# Designing a minibinder for alkylmercury lyase

The target is an alkylmercury lyase from Actinomycetes, or possibly one domain of it. Its binding site combines helices and loops into a largely nonpolar patch with polar and acidic neighbours.

Target sequence: MRIELLASPGCPNAEFARQTVTDCLAALGIDEPIIDRVGRYPSPTVLINGIDVMRPEDEVSIGDECRLDPPTPQRVLDALRGQRPNRT

Starting binder, 93 residues: SGEEAEKIRAEAAEELEKNPELIKILMDDKGLREYLEKQAKELGLSKKDAEMVFKMFRAEVKKNRSPEAMTEYVAKMKENLLMLKELRELKAQ

Modelled complex:
């Protein structure tokens, strides 16, 4: 499982997203690092295995938008559960 | 959800209608911080939680003072505080 937090320079909103992902990982007992990526991204964006938790059917876009709607706990939990190797 | 978002926006609109001076208060860093600390406290959140939301919005609320824009900012601030409350409840389980 690969967990990525995409942020643009000068957008402080990634701090909120980090808190959300950290708490969701702890709640599910998942011990995986958050990989920080800073660049020209819609910020903040949370990817789980390359899939944007808020926009799972879309390709990850390029831009430097500073979003006021960070990833929600429900979306992060749903994405983590969907990628969790809990059944064979 | 869109339904929850509409409900929060309606609450924000009502608050601004009842207290039109709030627009000027929220455009000032001290006023915005104090507003968010009060809202956070009412939800059982900490000053650190309020500070996180303050950092997200302090520059944005200065960009557009129209009642419509401020209603959207207040709604989003409330949504972010509720998300922090949800995270705390999740951790308490």
């Amino acid at each position: 499982m690969r967990i990525e937090l995409l942020a643009s320079p000068g957008c402080p909103n990634a701090e909120f997203a980090r808190q959300t992902v950290t708490d969701c990982l702890a709640a599910l007992g998942i011990d995986e690092p958050i990989i920080d990526r800073v660049g020209r991204y819609p910020s903040p964006t949370v990817l789980i295995n390359g899939i944007d938790v808020m926009r799972p059917e879309d390709e990850v876009s390029i831009g430097d938008e500073c979003r006021l709607d960070p990833p929600t706990p429900q979306r992060v939990l749903d994405a983590l559960r969907g990628q969790r190797p809990n059944r064979t | 959800s869109g339904e929850e978002a509409e409900k929060i926006r309606a609450e924000a609109a009502e608050e601004l209608e009842k207290n039109p001076e709030l627009i000027k208060i929220l455009m000032d860093d001290k006023g915005l911080r104090e507003y968010l600390e009060k809202q956070a406290k009412e939800l059982g959140l900490s000053k650190k939680d309020a500070e996180m939301v303050f950092k997200m919005f302090r520059a944005e609320v200065k960009k557009n003072r129209s009642p419509e824009a401020m209603t959207e900012y207040v709604a989003k601030m409330k949504e972010n505080l509720l998300m922090l409350k949800e995270l705390r409840e999740l951790k308490a389980q």

All structures and outcomes here are computed predictions, with no binding measurements behind them. Target residues are always labelled as such; all others belong to the binder. Each candidate is made from the best design so far, and its substitutions carry forward only where stated.

## Helix 4 and its neighbours

With serine in place of Met56 and glutamate in place of Lys76, would predicted binding suffer?

Result: Yes, severely. Met56, on helix 4, rests against target Asn13, Phe16, Leu68 and Pro70, while Lys76, on helix 5, meets target Leu68. The candidate has no reliable pose. Small, polar serine may leave a gap, but the charge reversal could also matter.

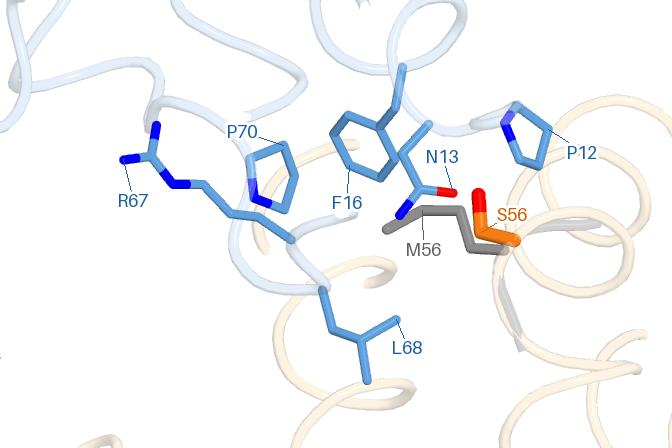
Serine in place of Met56, overlaid on the earlier pose near target Phe16, Leu68 and Pro70, with the old side chain gray, the new orange and the target's residues blue. In every panel, a dashed line is a polar contact in that particular model; some don't hold up in repeat predictions, and the text doesn't count them.

How does predicted binding shift with glutamine in place of Met56 and histidine in place of Lys91?

Result: It shifts downward, and the pose is uncertain. Glutamine has roughly methionine's length, but its amide may suit the nonpolar patch poorly. Histidine may also lose Lys91's contact with target Asp23.

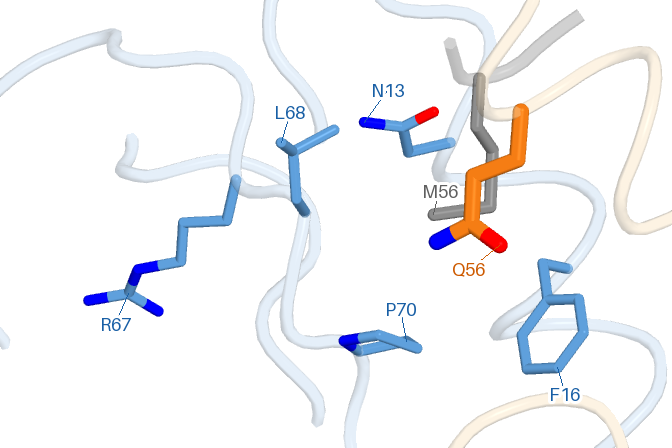
Glutamine in place of Met56, near target Asn13, Phe16 and Leu68.

Do serine in place of Glu3 and asparagine in place of Lys55 tighten or loosen the modelled complex?

Result: Neither; it is about the same. Position 3, on helix 1, has no lasting target contact with either residue. Lys55's salt bridge to target Glu15 gives way to a faint touch on target Pro12, suggesting that the bridge is dispensable.

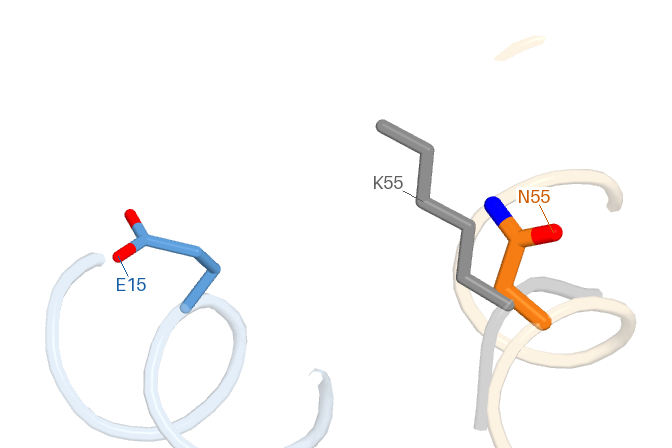
Asparagine in place of Lys55, beside target Glu15.

## Around the contact face of helices 4 and 5

Is a candidate with glutamate in place of Asp49 and arginine in place of Lys85 predicted to be stronger, weaker or unchanged?

Result: Stronger, and both substitutions carry forward. Each keeps its charge, and neither position steadily touches the target before or after, so the contacts do not explain the gain.

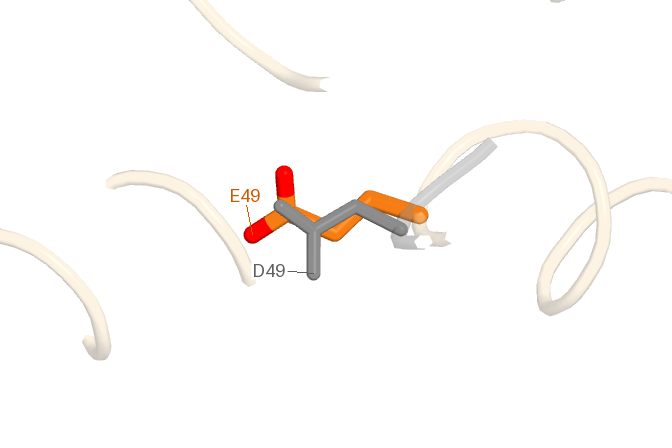
Glutamate in place of Asp49, with no target residue close enough to draw.

With aspartate in place of Ala59 and alanine in place of Glu89, does predicted binding at least equal the best design so far?

Result: Yes, it roughly matches it, though neither substitution is kept. Old and new side chains alike make no lasting contact with the target.

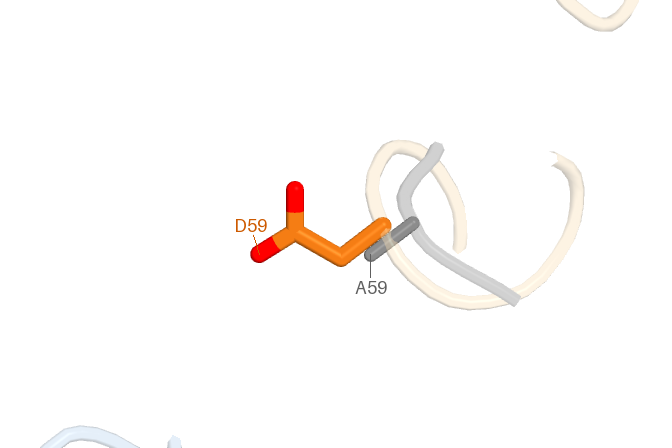
Aspartate in place of Ala59, with no target residue within drawing range.

With aspartate in place of Ala59 and isoleucine in place of Asn80, how does the candidate compare with the best design so far?

Result: It is predicted to bind far better, and both substitutions carry forward. Asn80 touches target Phe16 and Pro70 and hydrogen-bonds to the backbone of target Leu68; isoleucine keeps only the phenylalanine contact. Leu87 gains target Asp23, while Met56 and Met83 lose target Pro70 and Lys76 loses target Leu68.

Asp59 remains out of contact and was part of a neutral pair, which points toward Ile80, though it is never tested alone. Burying a suitably shaped hydrocarbon against an aromatic ring may be worth more than burying an amide, which must shed water to make its hydrogen bond.

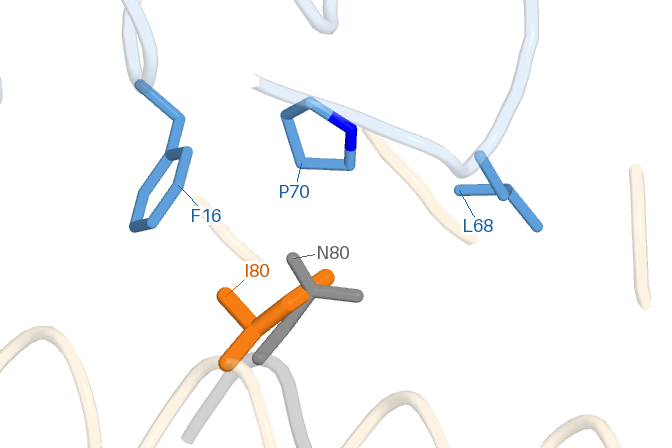
Isoleucine in place of Asn80, near target Phe16, Leu68 and Pro70.

## Along the target helix bearing Phe16

Would predicted binding suffer with valine in place of Met56 and arginine in place of Leu84?

Result: Yes, greatly, and no dependable pose emerges. Both original residues lie against target Phe16. Valine may lack methionine's reach, and arginine brings charge to a nonpolar contact; either could be responsible.

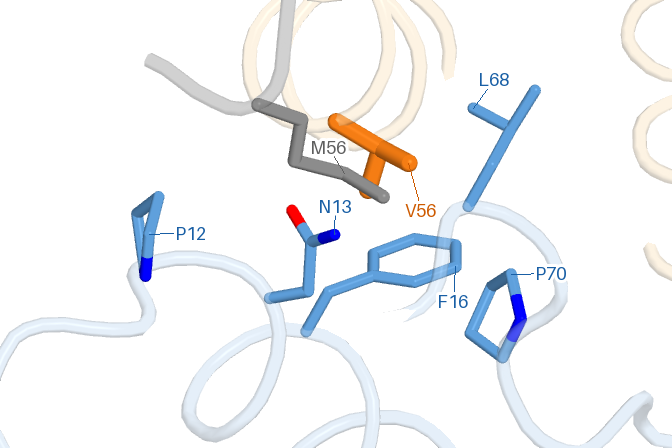
Valine in place of Met56, near target Asn13, Phe16 and Leu68.

Which way, if any, does predicted binding move with lysine in place of Met52 and arginine in place of Lys63?

Result: Sharply downward. In the best design so far, Met52 lies against target Glu15 and Phe16, whereas lysine only grazes target Gln19. Ile80 gains target Pro70, but Leu87 loses target Gln19 and Asp23. Position 63 stays out of contact, so lost methionine packing is the likelier cause.

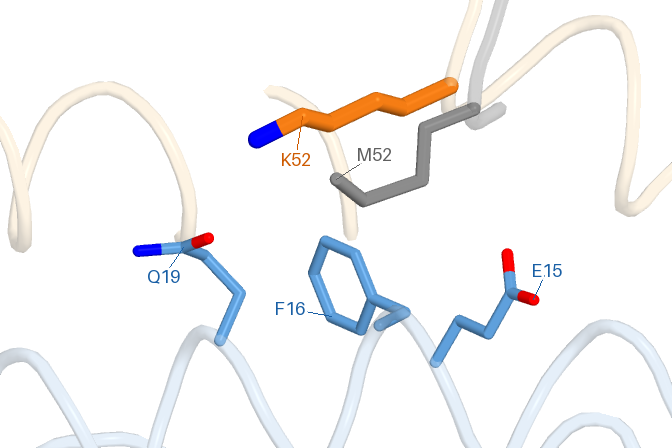
Lysine in place of Met52, near target Glu15, Phe16 and Gln19.

In the model, do glutamine in place of Lys55 and valine in place of Leu90 tighten or loosen the complex?

Result: They loosen it. Leu90 spans target Ala27 and Leu77, while the shorter valine reaches only the latter. Lys55 by now just brushes target Pro12 and Glu15, and glutamine brushes only the proline. Met52 also loses target Glu15. The lost packing may outweigh a new hydrogen bond from Lys76 to the backbone of target Leu68.

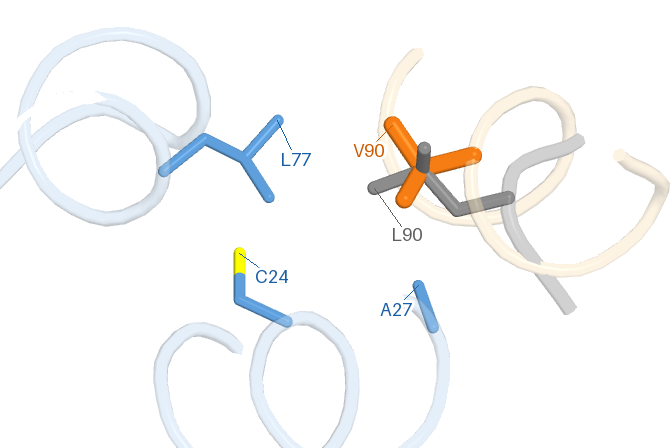
Valine in place of Leu90, near target Cys24, Ala27 and Leu77.

Where does the prediction put lysine in place of Met52 with alanine in place of Glu86: stronger, weaker or unchanged?

Result: Much weaker. Lysine hydrogen-bonds to target Gln19 but gives up methionine's packing on target Glu15 and Phe16. Alanine scarcely reaches target Pro73, on which Glu86 rests. Ile80 gains target Pro70, and Leu87 loses target Gln19. The new contacts apparently cannot repay the losses.

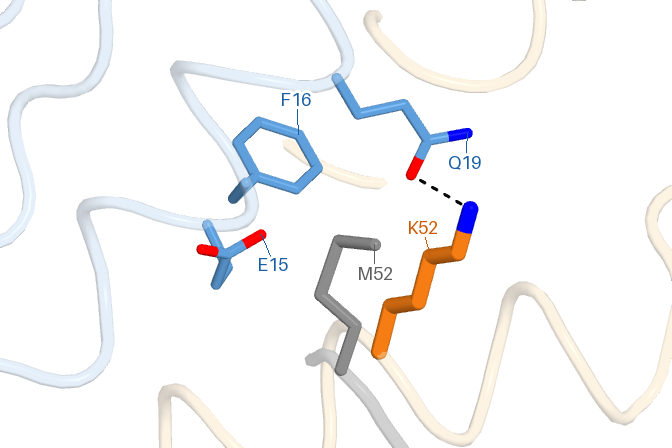
Lysine in place of Met52, shown with target Glu15, Phe16 and Gln19.

Is a candidate with lysine in place of Gly31 and glutamate in place of Lys55 expected to be at least as good as the best design so far?

Result: Yes, about equal, but it is not kept. Position 31, on helix 3, stays off the interface, glutamate skims target Pro12, and Lys76 regains target Leu68. Tolerance of a reversed charge again suggests that position 55 contributes little.

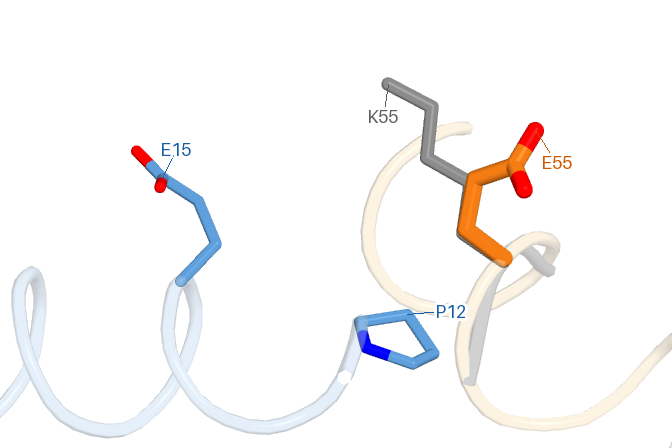
Glutamate in place of Lys55, near target Pro12 and Glu15.

Given lysine in place of Met52 and isoleucine in place of Leu87, how does predicted binding compare with the best design so far?

Result: It is far worse, with no trustworthy pose. Leu87 fits among target Gln19, Thr20, Asp23 and Pro73, where altered branching could matter. However, Lys52 also appears in other large losses, so isoleucine's own effect is unknown.

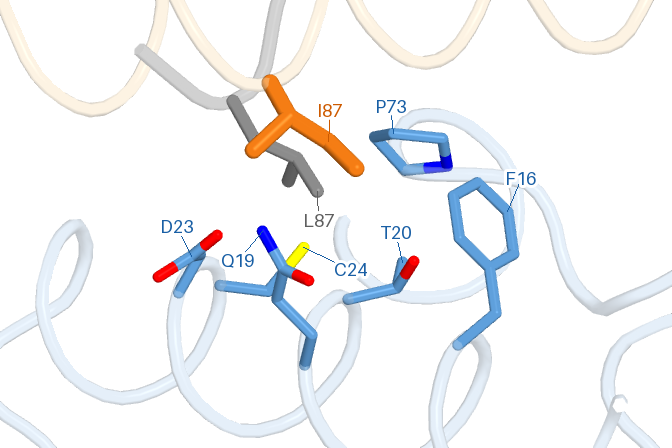
Isoleucine in place of Leu87, near target Gln19, Thr20, Asp23 and Pro73.

## From the target loop to the end of helix 5

Would tryptophan in place of Tyr73 and leucine in place of Ile80 hurt predicted binding?

Result: Yes, it suffers. Tryptophan settles against target Leu68, which tyrosine hardly reaches, and leucine keeps target Phe16 while adding target Pro70. Lys55 now presses on target Pro12, and Met56 on target Pro70. These added contacts do not explain the loss: touching more need not mean fitting better.

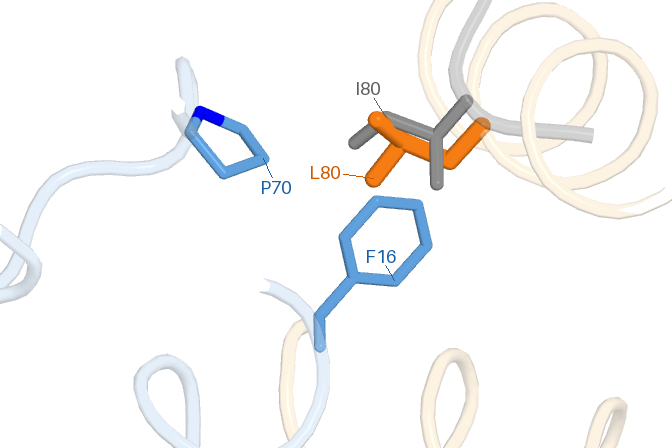
Leucine in place of Ile80, beside target Phe16 and Pro70.

How does expected binding shift with valine in place of Ile80 and asparagine in place of Lys91?

Result: Steeply downward, and the binder cannot be placed reliably. Valine offers target Phe16 less surface than isoleucine, and neutral asparagine cannot reproduce Lys91's salt bridge to target Asp23. Either loss could contribute.

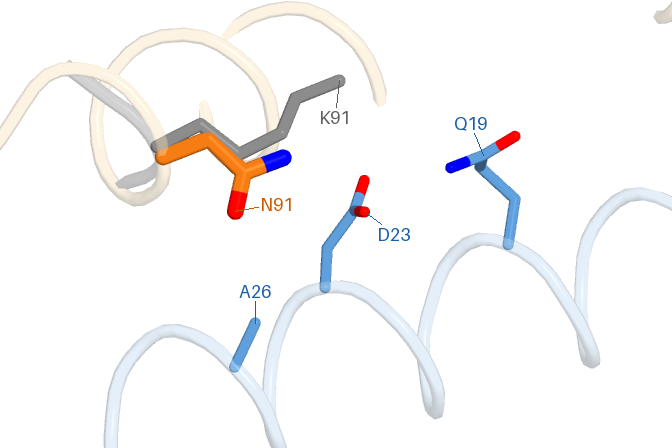
Asparagine in place of Lys91, overlaid on the earlier pose near target Gln19, Asp23 and Ala26.

Is the modelled complex tighter or looser with tyrosine in place of Lys55 and valine in place of Met56?

Result: Far looser, with an uncertain pose. Position 55 has tolerated other residues, so suspicion falls on losing Met56's reach across target Asn13, Phe16 and Leu68, although bulky tyrosine could also interfere.

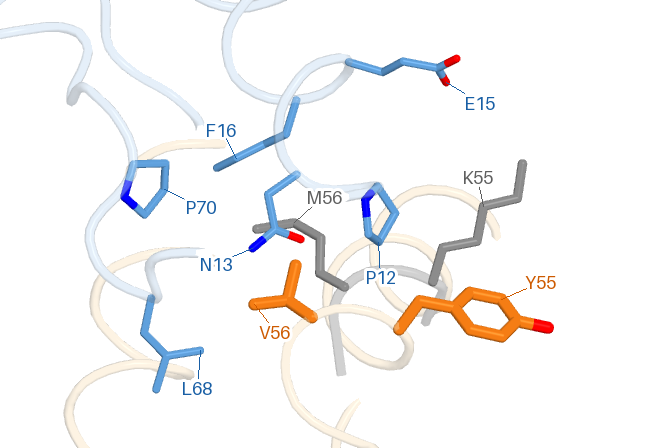
Valine in place of Met56 and tyrosine in place of Lys55, near target Pro12, Glu15, Phe16 and Leu68.

Does lysine in place of Met52 with tyrosine in place of Ile80 give stronger, weaker or unchanged predicted binding?

Result: Much weaker, without a dependable pose. Both original residues contact target Phe16. Tyrosine might crowd that ring, but its effect cannot be separated from lysine's.

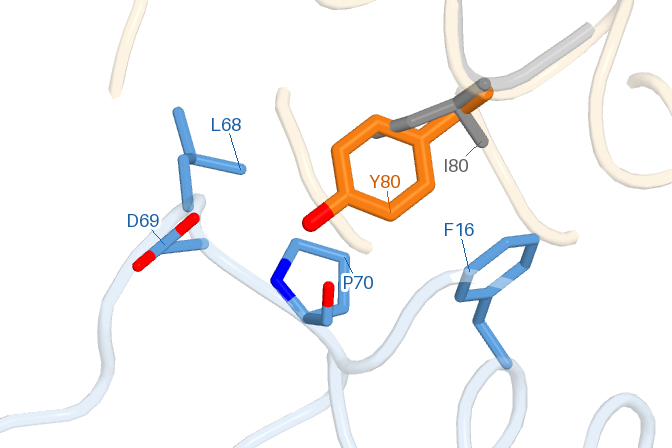
Tyrosine in place of Ile80, overlaid on the earlier pose near target Phe16, Leu68 and Pro70.

With valine in place of Leu87 and phenylalanine in place of Leu90, does predicted binding reach that of the best design so far?

Result: No, it falls far short, and the pose is unresolved. Leu87 bridges target Thr20 and Pro73, and Leu90 bridges target Ala27 and Leu77. Valine may underfill its space, while phenylalanine may overfill the other.

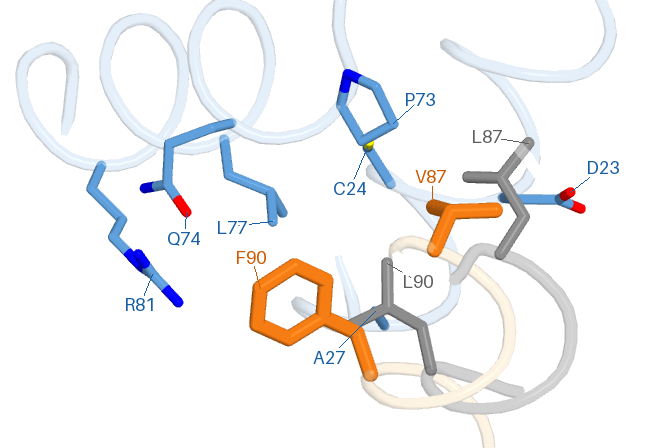
Valine in place of Leu87 and phenylalanine in place of Leu90, near target Asp23, Ala27, Pro73 and Leu77.

## What this target wants from a binder

The best design overall: SGEEAEKIRAEAAEELEKNPELIKILMDDKGLREYLEKQAKELGLSKKEAEMVFKMFRDEVKKNRSPEAMTEYVAKMKEILLMLRELRELKAQ

It carries glutamate in place of Asp49, aspartate in place of Ala59, isoleucine in place of Asn80 and arginine in place of Lys85. It is predicted to bind far better than the start, with a confidently modelled interface.

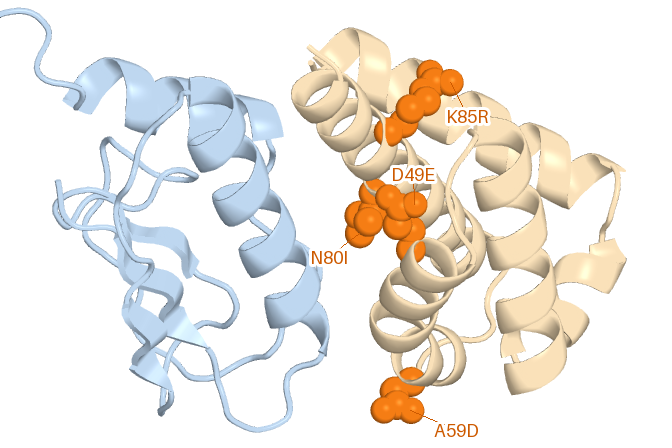
The final complex, with the target pale blue, the binder pale orange and side chains that differ from the start as orange spheres.

The predictions favor a nonpolar collar around target Phe16, formed by Met52, Met56, Ile80, Met83 and Leu84. Long, flexible methionine appears to suit positions 52 and 56, and isoleucine's shape position 80. Alongside, Phe57 and Glu60 cover target Leu68, and Glu86 meets target Pro73. Toward the end of helix 5, the predictions favor leucines at 87 and 90 to span the target's helices, and a positive Lys91 opposite target Asp23. Position 55 accepts several polar residues.

Because substitutions come in pairs, individual preferences remain inferences. The predictions argue against lysine at 52, shorter or polar residues at 56, arginine at 84, reshaping Ile80, Leu87 or Leu90, and giving up the charge at 91.